The binder covered a surface of the carbamoyl phosphate synthase small chain from Staphylococcus aureus where an arginine-rich helical stretch adjoins loops bearing hydrophobic and polar side chains. All structures and binding effects described here were computed, not measured.

Target sequence: MQSKRYLVLEDGSFYEGYRLGSDNLTVGEIVFNTAMTGYQETISDPSYTGQIITFTYPLIGNYGINRDDFESLVPTLNGIVVKEASAHPSNFRQQKTLHDVLELHQIPGIAGVDTRSITRKIRQHGVLKAGFTDRKEDIDQLVKHLQQVELPKNEVEIVSTKTPYVSTGKDLSVVLVDFGKKQNIVRELNVRGCNVTVVPYTTTAEEILAMAPDGVMLSNGPGNPEVVECAIPMIQGILGKIPFFGICLGHQLFALSQGASSFKMKFGHRGANHPVKNLETGKVDITSQNHGYAIDIDSLKSTDLEVTHLALNDGTVEGLKHKTLPAFSVQYHPEANPGPSDSNYLFDDFVAMMTNFKEKERHINA

Starting minibinder, the first incumbent: DIRERLREFREDLREFFQDFFEELREAFEKHGGDDGEDIGHEIRQVIRFHFQELRQLIMYHAYKIRELIQQQ

Modelled complex:
């Protein structure tokens, strides 16, 4: 039986709908995502840790949930907001519903709300704190709580691996520093034959270099890049010694390590239809994105970094390379999932960079 | 019923265009007398966002109609 539920925003506005998922009523930063497909991959993306996702597409859950499409072991988001959640998935193969999976993982949600109105609010105000209640009389108290609460800043700690592990390949060896990685980053490396050692976000430059990898990648992850302080000296200790590739949060940490600064965007980029221009080729790719922070382009002028990619819609920085060292990064998700595979050639570029670096070392040591 | 689905689609479109034109009007009023470049940039962003919403709305109703037809 569908019970009433309320979504409450810190500005005092609220939306009446019905219960989706669990009774574990949470608070979090509300954002919106414009992708029309791939909701299972979206809810399992660790970069959403602690957030409440509003889906702008009106029907969510029509294909059910299966274990093979998860980007992480468990979802770590704080809630979802939809206009309509499907109770009867069209894919009949013993799948759980969206509601069942949310309930299993203690994640609340709300259905039957005006997600266009909510999205408009977020676009106009910027991101807001939000929460759920099942009682209308509790709304005023929840507004007051939302205005006073400080959201956690330890998202990377929550989602990073606690111990190193290996995803086996036979060719180049890659250390992947895990800030809340999407599993498809590992899959894209493994498909190319790479042996991937996944390490905690606290792993030092010395520890990484002792593994003698052919290259290092920094994953995506949630939250403000400025709070991940341990990554700065780690990146500084690696650059120039082995090839480097950063994705999303890893891109931001790369920039910060070189003296750039970041800023919080009004509502971020979240969806699978974001055009990005490669300034080196002039080509435009359609990208998957999930980020609320960006690198200040003016702060790059005093660094050894060069802008390689820009978002067409707002001109934000979407890619960087080091002017002299074998290191590059992108803000968007070339691993996709969900979304287009237009830019997964960057994994081929990284493999080529590692191969070339290895050949140069052979030449010097001959 | 397909007729009921089409009525819902027409109503959603009407609400969509009301919201779209209201947001455009607000953008013009906010910039009154400002440089054309600033107004043009904001207007383009409003248009791009609303066309994405329009596409989603059309795809949603198309899906619902196809679902009804396949049940027959």
């Amino acid at each position: 039986m569908q019970s009433k539920r309320y979504l409450v925003l810190e500005d005092g506005s609220f939306y009446e709908g019905y219960r989706l998922g669990s009774d574990n009523l949470t608070v979090g930063e509300i954002v919106f995502n414009t992708a029309m497909t791939g909701y299972q991959e979206t809810i399992s993306d660790p970069s959403y840790t602690g957030q409440i996702i509003t889906f702008t597409y009106p029907l969510i859950g029509n294909y059910g949930i299966n274990r093979d499409d998860f980007e992480s072991l468990v979802p770590t988001l704080n809630g979802i907001v939809v206009k309509e959640a499907s109770a009867h998935p069209s894919n009949f193969r013993q799948q759980k519903t969206l509601h069942d999976v949310l309930e299993l993982h203690q994640i609340p949600g709300i259905a039957g709300v005006d997600t266009r109105s909510i999205t408009r609010k977020i676009r106009q105000h910027g991101v807001l704190k939000a929460g759920f209640t099942d009682r209308k009389e509790d709304i005023d108290q929840l507004v007051k709580h939302l205005q006073q609460v400080e959201l956690p800043k330890n998202e990377v700690e929550i989602v990073s691996t606690k111990t190193p592990y290996v995803s086996t390949g036979k060719d180049l060896s890659v250390v992947l520093v895990d800030f809340g990685k999407k599993q498809n980053i590992v899959r894209e490396l493994n498909v190319r034959g790479c042996n991937v050692t996944v390490v905690p976000y606290t792993t030092t430059a010395e520890e990484i270099l002792a593994m003698a990898p052919d290259g290092v990648m920094l994953s995506n992850g949630p939250g403000n890049p400025e709070v991940v302080e341990c990554a700065i000296p780690m990146i500084q200790g690696i650059l120039g010694k082995i090839p480097f590739f950063g994705i999303c949060l890893g891109h931001q940490l790369f920039a910060l390590s070189q003296g750039a600064s970041s800023f919080k965007m009004k509502f971020g980029h979240r969806g699978a239809n974001h055009p990005v221009k490669n300034l080196e080729t002039g080509k435009v790719d359609i990208t998957s994105q999930n980020h609320g922070y960006a690198i200040d382009i003016d702060s790059l002028k005093s660094t050894d970094l060069e802008v390689t990619h820009l978002a067409l819609n707002d001109g934000t920085v979407e890619g960087l390379k080091h002017k002299t060292l074998p290191a590059f990064s992108v803000q968007y998700h070339p691993e996709a999932n969900p979304g287009p595979s237009d830019s997964n050639y960057l994994f081929d570029d990284f493999v080529a960079m590692m191969t070339n670096f290895k050949e140069k070392e052979r030449h010097i040591n001959a | 019923d397909i007729r009921e689905r089409l009525r819902e689609f027409r109503e959603d479109l009407r609400e969509f265009f009301q919201d779209f034109f209201e947001e455009l009007r607000e953008a013009f009023e906010k910039h009154g007398g400002d440089d054309g470049e600033d107004i043009g940039h904001e207007i383009r962003q409003v248009i791009r966002f609303h066309f994405q919403e329009l596409r989603q709305l059309i795809m949603y109703h198309a899906y619902k109609i196809r679902e009804l037809i396949q049940q027959q």

## Mutant 1

Arginine went in place of binder Glu23, which formed a salt bridge with target Arg123, and leucine in place of Tyr63, which lay against target Leu59. The mutant ranked far worse and could not be placed reliably on the target. Charge repulsion and lost aromatic contact were both plausible causes.

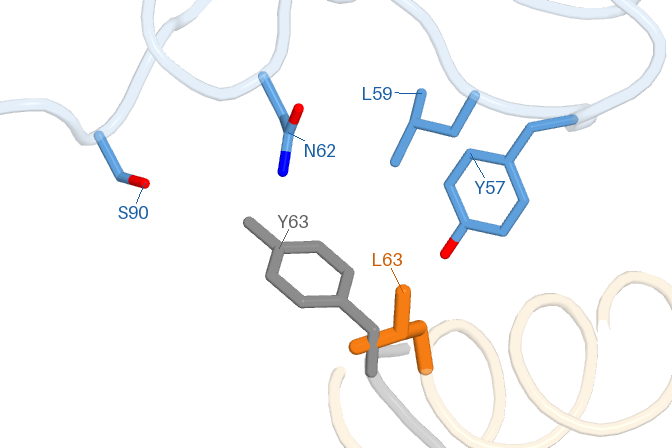
Leucine in place of Tyr63 near target Tyr57, Leu59 and Asn62, with the old side chain gray, the new one orange and target residues blue. Each close-up shows one of several predicted models, with close polar atoms joined by dashes; the text goes by what most predictions agree on, which may be fewer bonds.

## Mutant 2

Phenylalanine in place of binder Asp19, which paired with target Arg116 and Arg120, accompanied methionine in place of Phe49, which rested on target Phe32, Thr119 and Arg123. This pair scored below the incumbent. Phe19 only leaned on Arg120, while Met49 traded Thr119 for Phe267. Losing Asp19's charge may have mattered, although other binder acids reached Arg116.

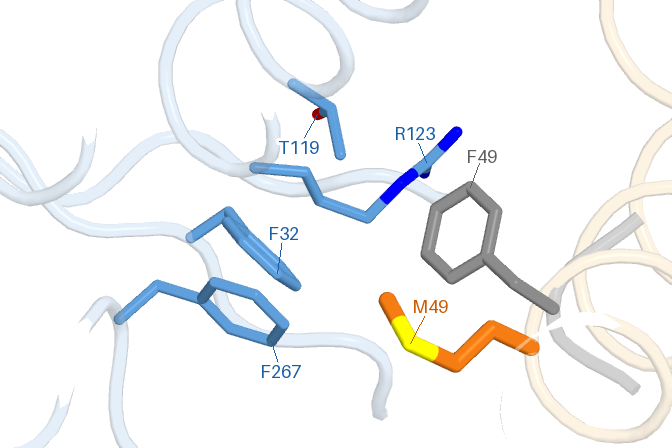
Methionine in place of Phe49, with target Phe32, Thr119, Arg123 and Phe267.

## Mutant 3

The substitutions were isoleucine in place of binder Phe16, which touched target Arg116, and arginine in place of His41, which grazed target Asn313. Together they were predicted to be advantageous and were carried forward. Ile16 still met Arg116, and Arg41 hydrogen-bonded to the target's Asp314 backbone. New salt bridges, from binder Glu15 to Arg116 and Glu23 to Arg120, may also have helped.

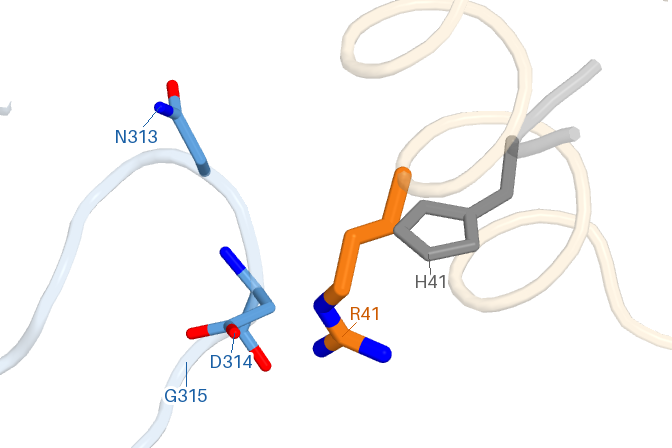
Arginine in place of His41, beside target Asn313 and Asp314.

## Mutant 4

This binder had aspartate in place of Glu23, tyrosine in place of Gln45 and phenylalanine in place of Glu53. The originals had respectively bridged target Arg120 and Arg123, bonded to the Asn313 backbone and touched Arg116. It ranked worse. On the target, Asp23 held Arg120 and Gln124, and Phe53 covered Thr56, Arg116 and Thr119. Tyr45 made only glancing contact, so the lost backbone bond was one possible cost.

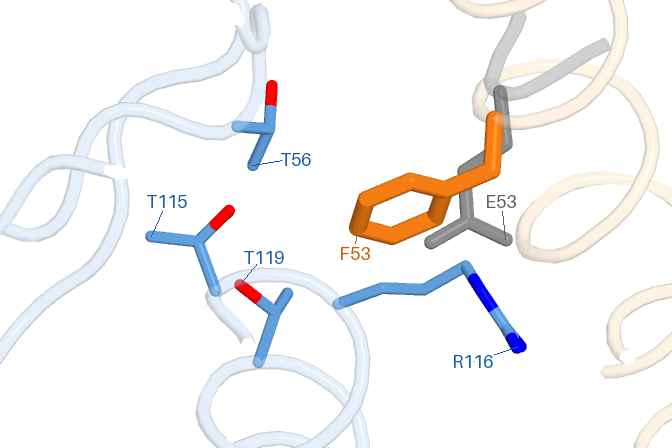
Phenylalanine in place of Glu53, among target Thr56, Arg116 and Thr119.

## Mutant 5

Lysine came in place of binder Glu37, which had no lasting target contact, and histidine in place of Tyr63, which touched target Leu59 and hydrogen-bonded to Asn62. The pair was predicted to be tolerated but was not kept. Lys37 stayed clear and His63 merely brushed both partners, suggesting that tyrosine's full contact was dispensable.

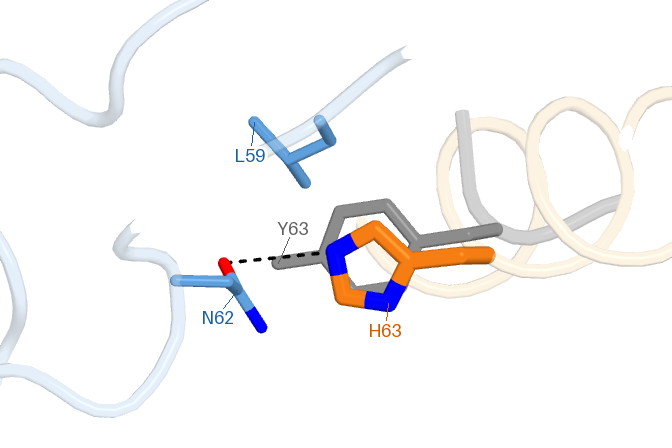
Histidine in place of Tyr63, near target Leu59 and Asn62.

## Mutant 6

The binder received glutamine in place of Asp12, tryptophan in place of Glu53 and isoleucine in place of Arg55. Glu53 had touched target Arg116, while Asp12 and Arg55 had skimmed Lys83 and Met36, respectively. The incumbent scored above this mutant. Gln12 and Ile55 made no stable contact, and Trp53 spread over target Thr56, Thr115, Arg116 and Thr119. Its bulk may have disturbed the fit, since binder Phe49 left target Phe32.

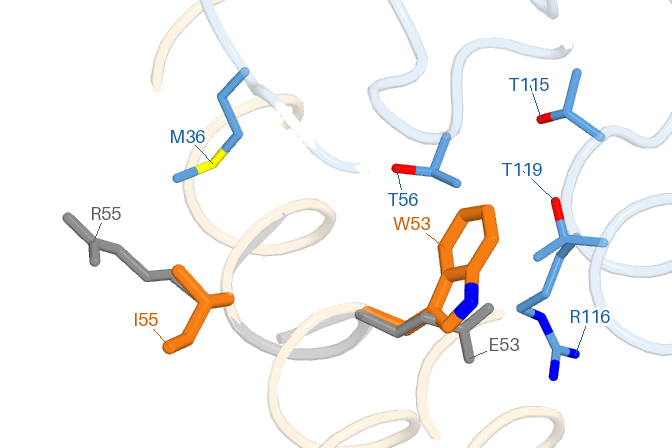
Tryptophan in place of Glu53 and isoleucine in place of Arg55, with target Met36, Thr56, Arg116 and Thr119.

## Mutant 7

Isoleucine in place of binder Glu22, which paired with target Arg120, came with alanine in place of Arg48, which hydrogen-bonded to target Asn313. The ranking hardly moved, and the incumbent stayed. Ile22 lost contact and Ala48 scarcely reached Asn313, so neither original interaction seemed essential.

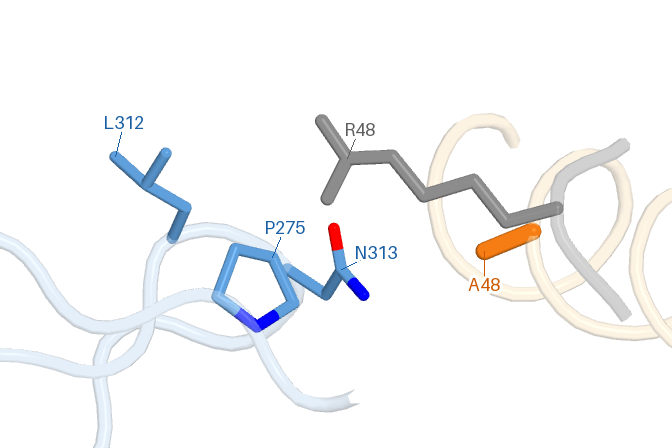
Alanine in place of Arg48, near target Pro275 and Asn313.

## Mutant 8

Here the binder carried aspartate in place of Glu22, histidine in place of Gln45 and isoleucine in place of Glu53, whose target partners had been Arg120, Asn313 and Arg116, respectively. It scored level with the incumbent and was set aside. Asp22 lost its partner, His45 bonded to Asn313 and Ile53 met target Thr56. Gains and losses probably cancelled.

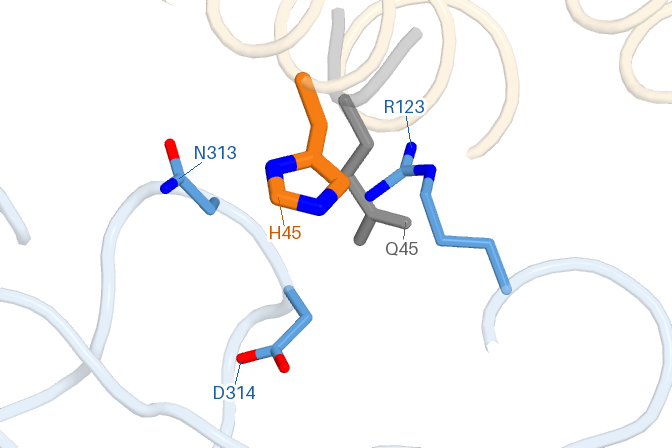
Histidine in place of Gln45, with target Arg123, Asn313 and Asp314.

## Mutant 9

Isoleucine went in place of binder Glu15, serine in place of Glu23 and asparagine in place of Tyr63. The glutamates had paired with the target's helical arginines, and the tyrosine had met Leu59 and Asn62. The predicted damage was severe, and no dependable binding arrangement emerged. As in mutant 1, the acid at 23 and the ring at 63 vanished together, leaving their roles unresolved.

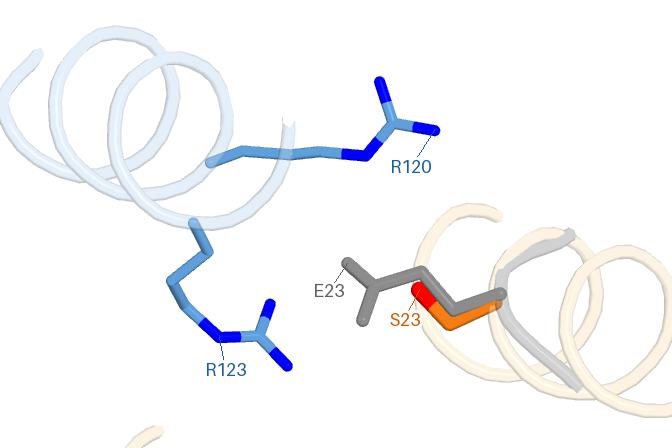
Serine in place of Glu23 near target Arg120 and Arg123, with the mutant overlaid on the incumbent's pose.

## Mutant 10

Serine in place of binder Val46, which brushed target Arg123, joined tyrosine in place of Phe49, which lay on target Phe32, Thr119 and Arg123. The result ranked worse. Ser46 remained marginal, and Tyr49 lost Phe32, perhaps because its hydroxyl suited that hydrophobic spot poorly.

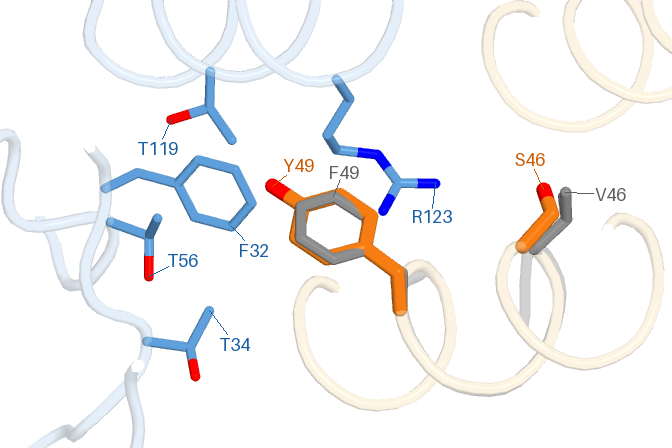
Tyrosine in place of Phe49 and serine in place of Val46, with target Phe32, Thr119 and Arg123.

## Mutant 11

The binder took glutamine in place of Glu22, isoleucine in place of Phe49 and glutamate in place of Gln56. Glu22 had bridged target Arg120, Phe49 had rested on Phe32, Thr119 and Arg123, and Gln56 had bonded to Thr56 and the Thr34 and Tyr57 backbones. This mutant scored far below the incumbent. Gln22 only grazed Arg120, and Ile49 retained just Arg123. Glu56 lost the backbone bonds, probably because a carboxylate cannot donate hydrogen bonds as an amide does.

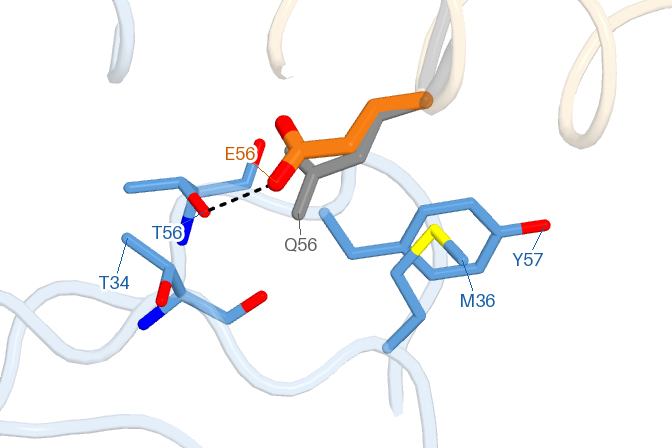
Glutamate in place of Gln56, among target Thr34, Met36, Thr56 and Tyr57.

## Mutant 12

Aspartate in place of binder Glu23 and phenylalanine in place of Glu53 returned, now with tryptophan in place of Arg48. The originals had engaged target Arg120 and Arg123, Arg116, and Asn313, respectively. The mutant ranked better and became the incumbent. On the target, Asp23 held Arg120 and Gln124, Phe53 covered Arg116, Thr119 and Arg120, and Trp48 lay across Thr34, His274 and Asn313. The contrast with mutant 4 pointed to Trp48's broad contact, the retention of Gln45, or both.

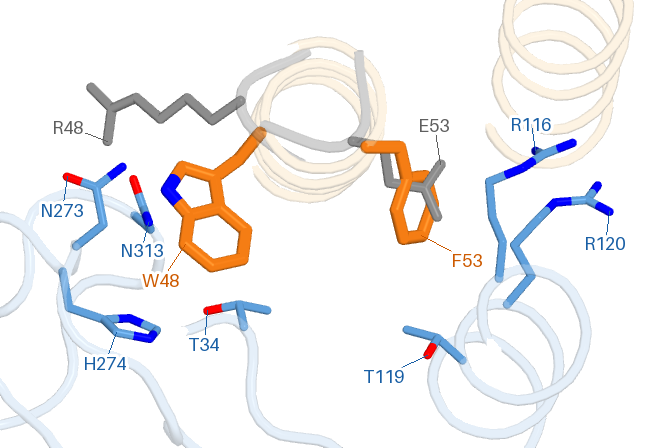
Tryptophan in place of Arg48 and phenylalanine in place of Glu53, with target Thr34, Arg116, Arg120, His274 and Asn313.

## Mutant 13

Valine went in place of binder Ala27, which had no consistent target contact, and leucine in place of Phe49, which touched target Phe32, Thr119, Arg123 and Phe267. The pair scored above the incumbent and was retained. Val27 skimmed Arg123, and Leu49 kept every partner but Phe267. Leucine may have let the helix settle closer, since binder Val46 and His50 now met Arg123 and Arg120, respectively.

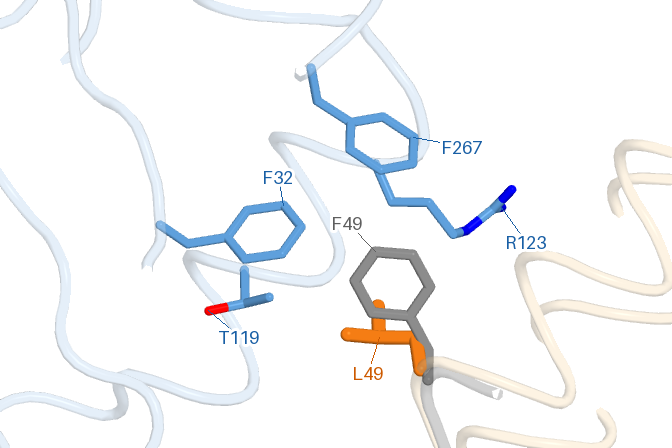
Leucine in place of Phe49, with target Phe32, Thr119, Arg123 and Phe267.

## Mutant 14

Lysine in place of binder Glu22, the partner of target Arg120, accompanied arginine in place of Gln56, which bonded to target Thr34, Thr56 and Tyr57. The combination was predicted to be damaging. Lys22 put positive charge beside Arg120, and Arg56 lost the Tyr57 backbone bond. Neighbouring binder residues also shed contacts, suggesting crowding by the longer side chain.

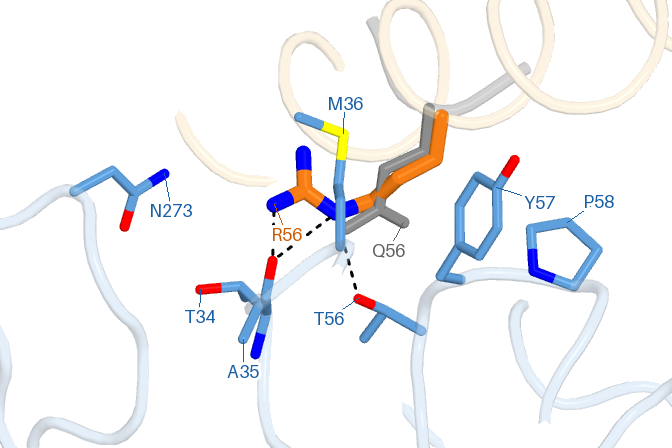
Arginine in place of Gln56, among target Thr34, Met36, Thr56 and Tyr57.

## What the predictions favored

Mutant 13 was the overall best and ranked far better than the start. It carried Ile16, Asp23, Val27, Arg41, Trp48, Leu49 and Phe53.

Final sequence: DIRERLREFREDLREIFQDFFEDLREVFEKHGGDDGEDIGREIRQVIWLHFQFLRQLIMYHAYKIRELIQQQ

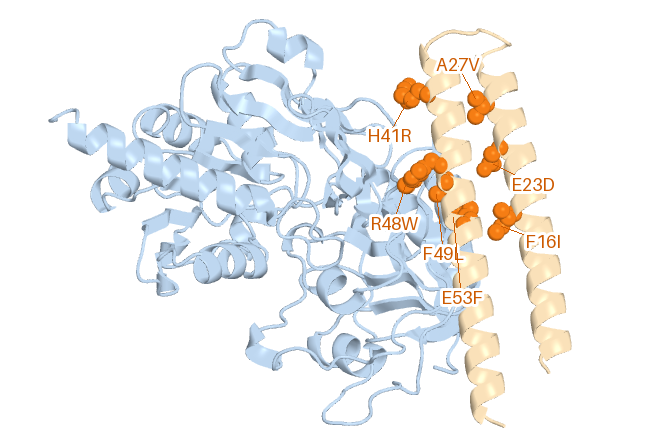
The final complex, with the target pale blue, the binder pale orange and side chains differing from the start as orange spheres.

Because substitutions always came in groups, individual preferences remained inferences. The predictions favored acids at binder positions 15, 19 and 23, facing the target's arginines, while position 22 tolerated losing its charge. They favored hydrophobic side chains alongside: Trp48 on target His274, Leu49 on Phe32 and Thr119, and Phe53 against Thr56 and the arginine stems. Binder Gln56 supplied an amide for the target's loop backbone, while Met59, Tyr60 and Tyr63 covered target Met36 and Tyr57 to Leu59, and Lys64 paired with target Glu84.

The changes to avoid, judging from the lower-ranked mutants, were positive charge at binder positions 22 or 23, a charged residue at 56, methionine, tyrosine or isoleucine at 49, and joint removal of the acid at 23 and the ring at 63.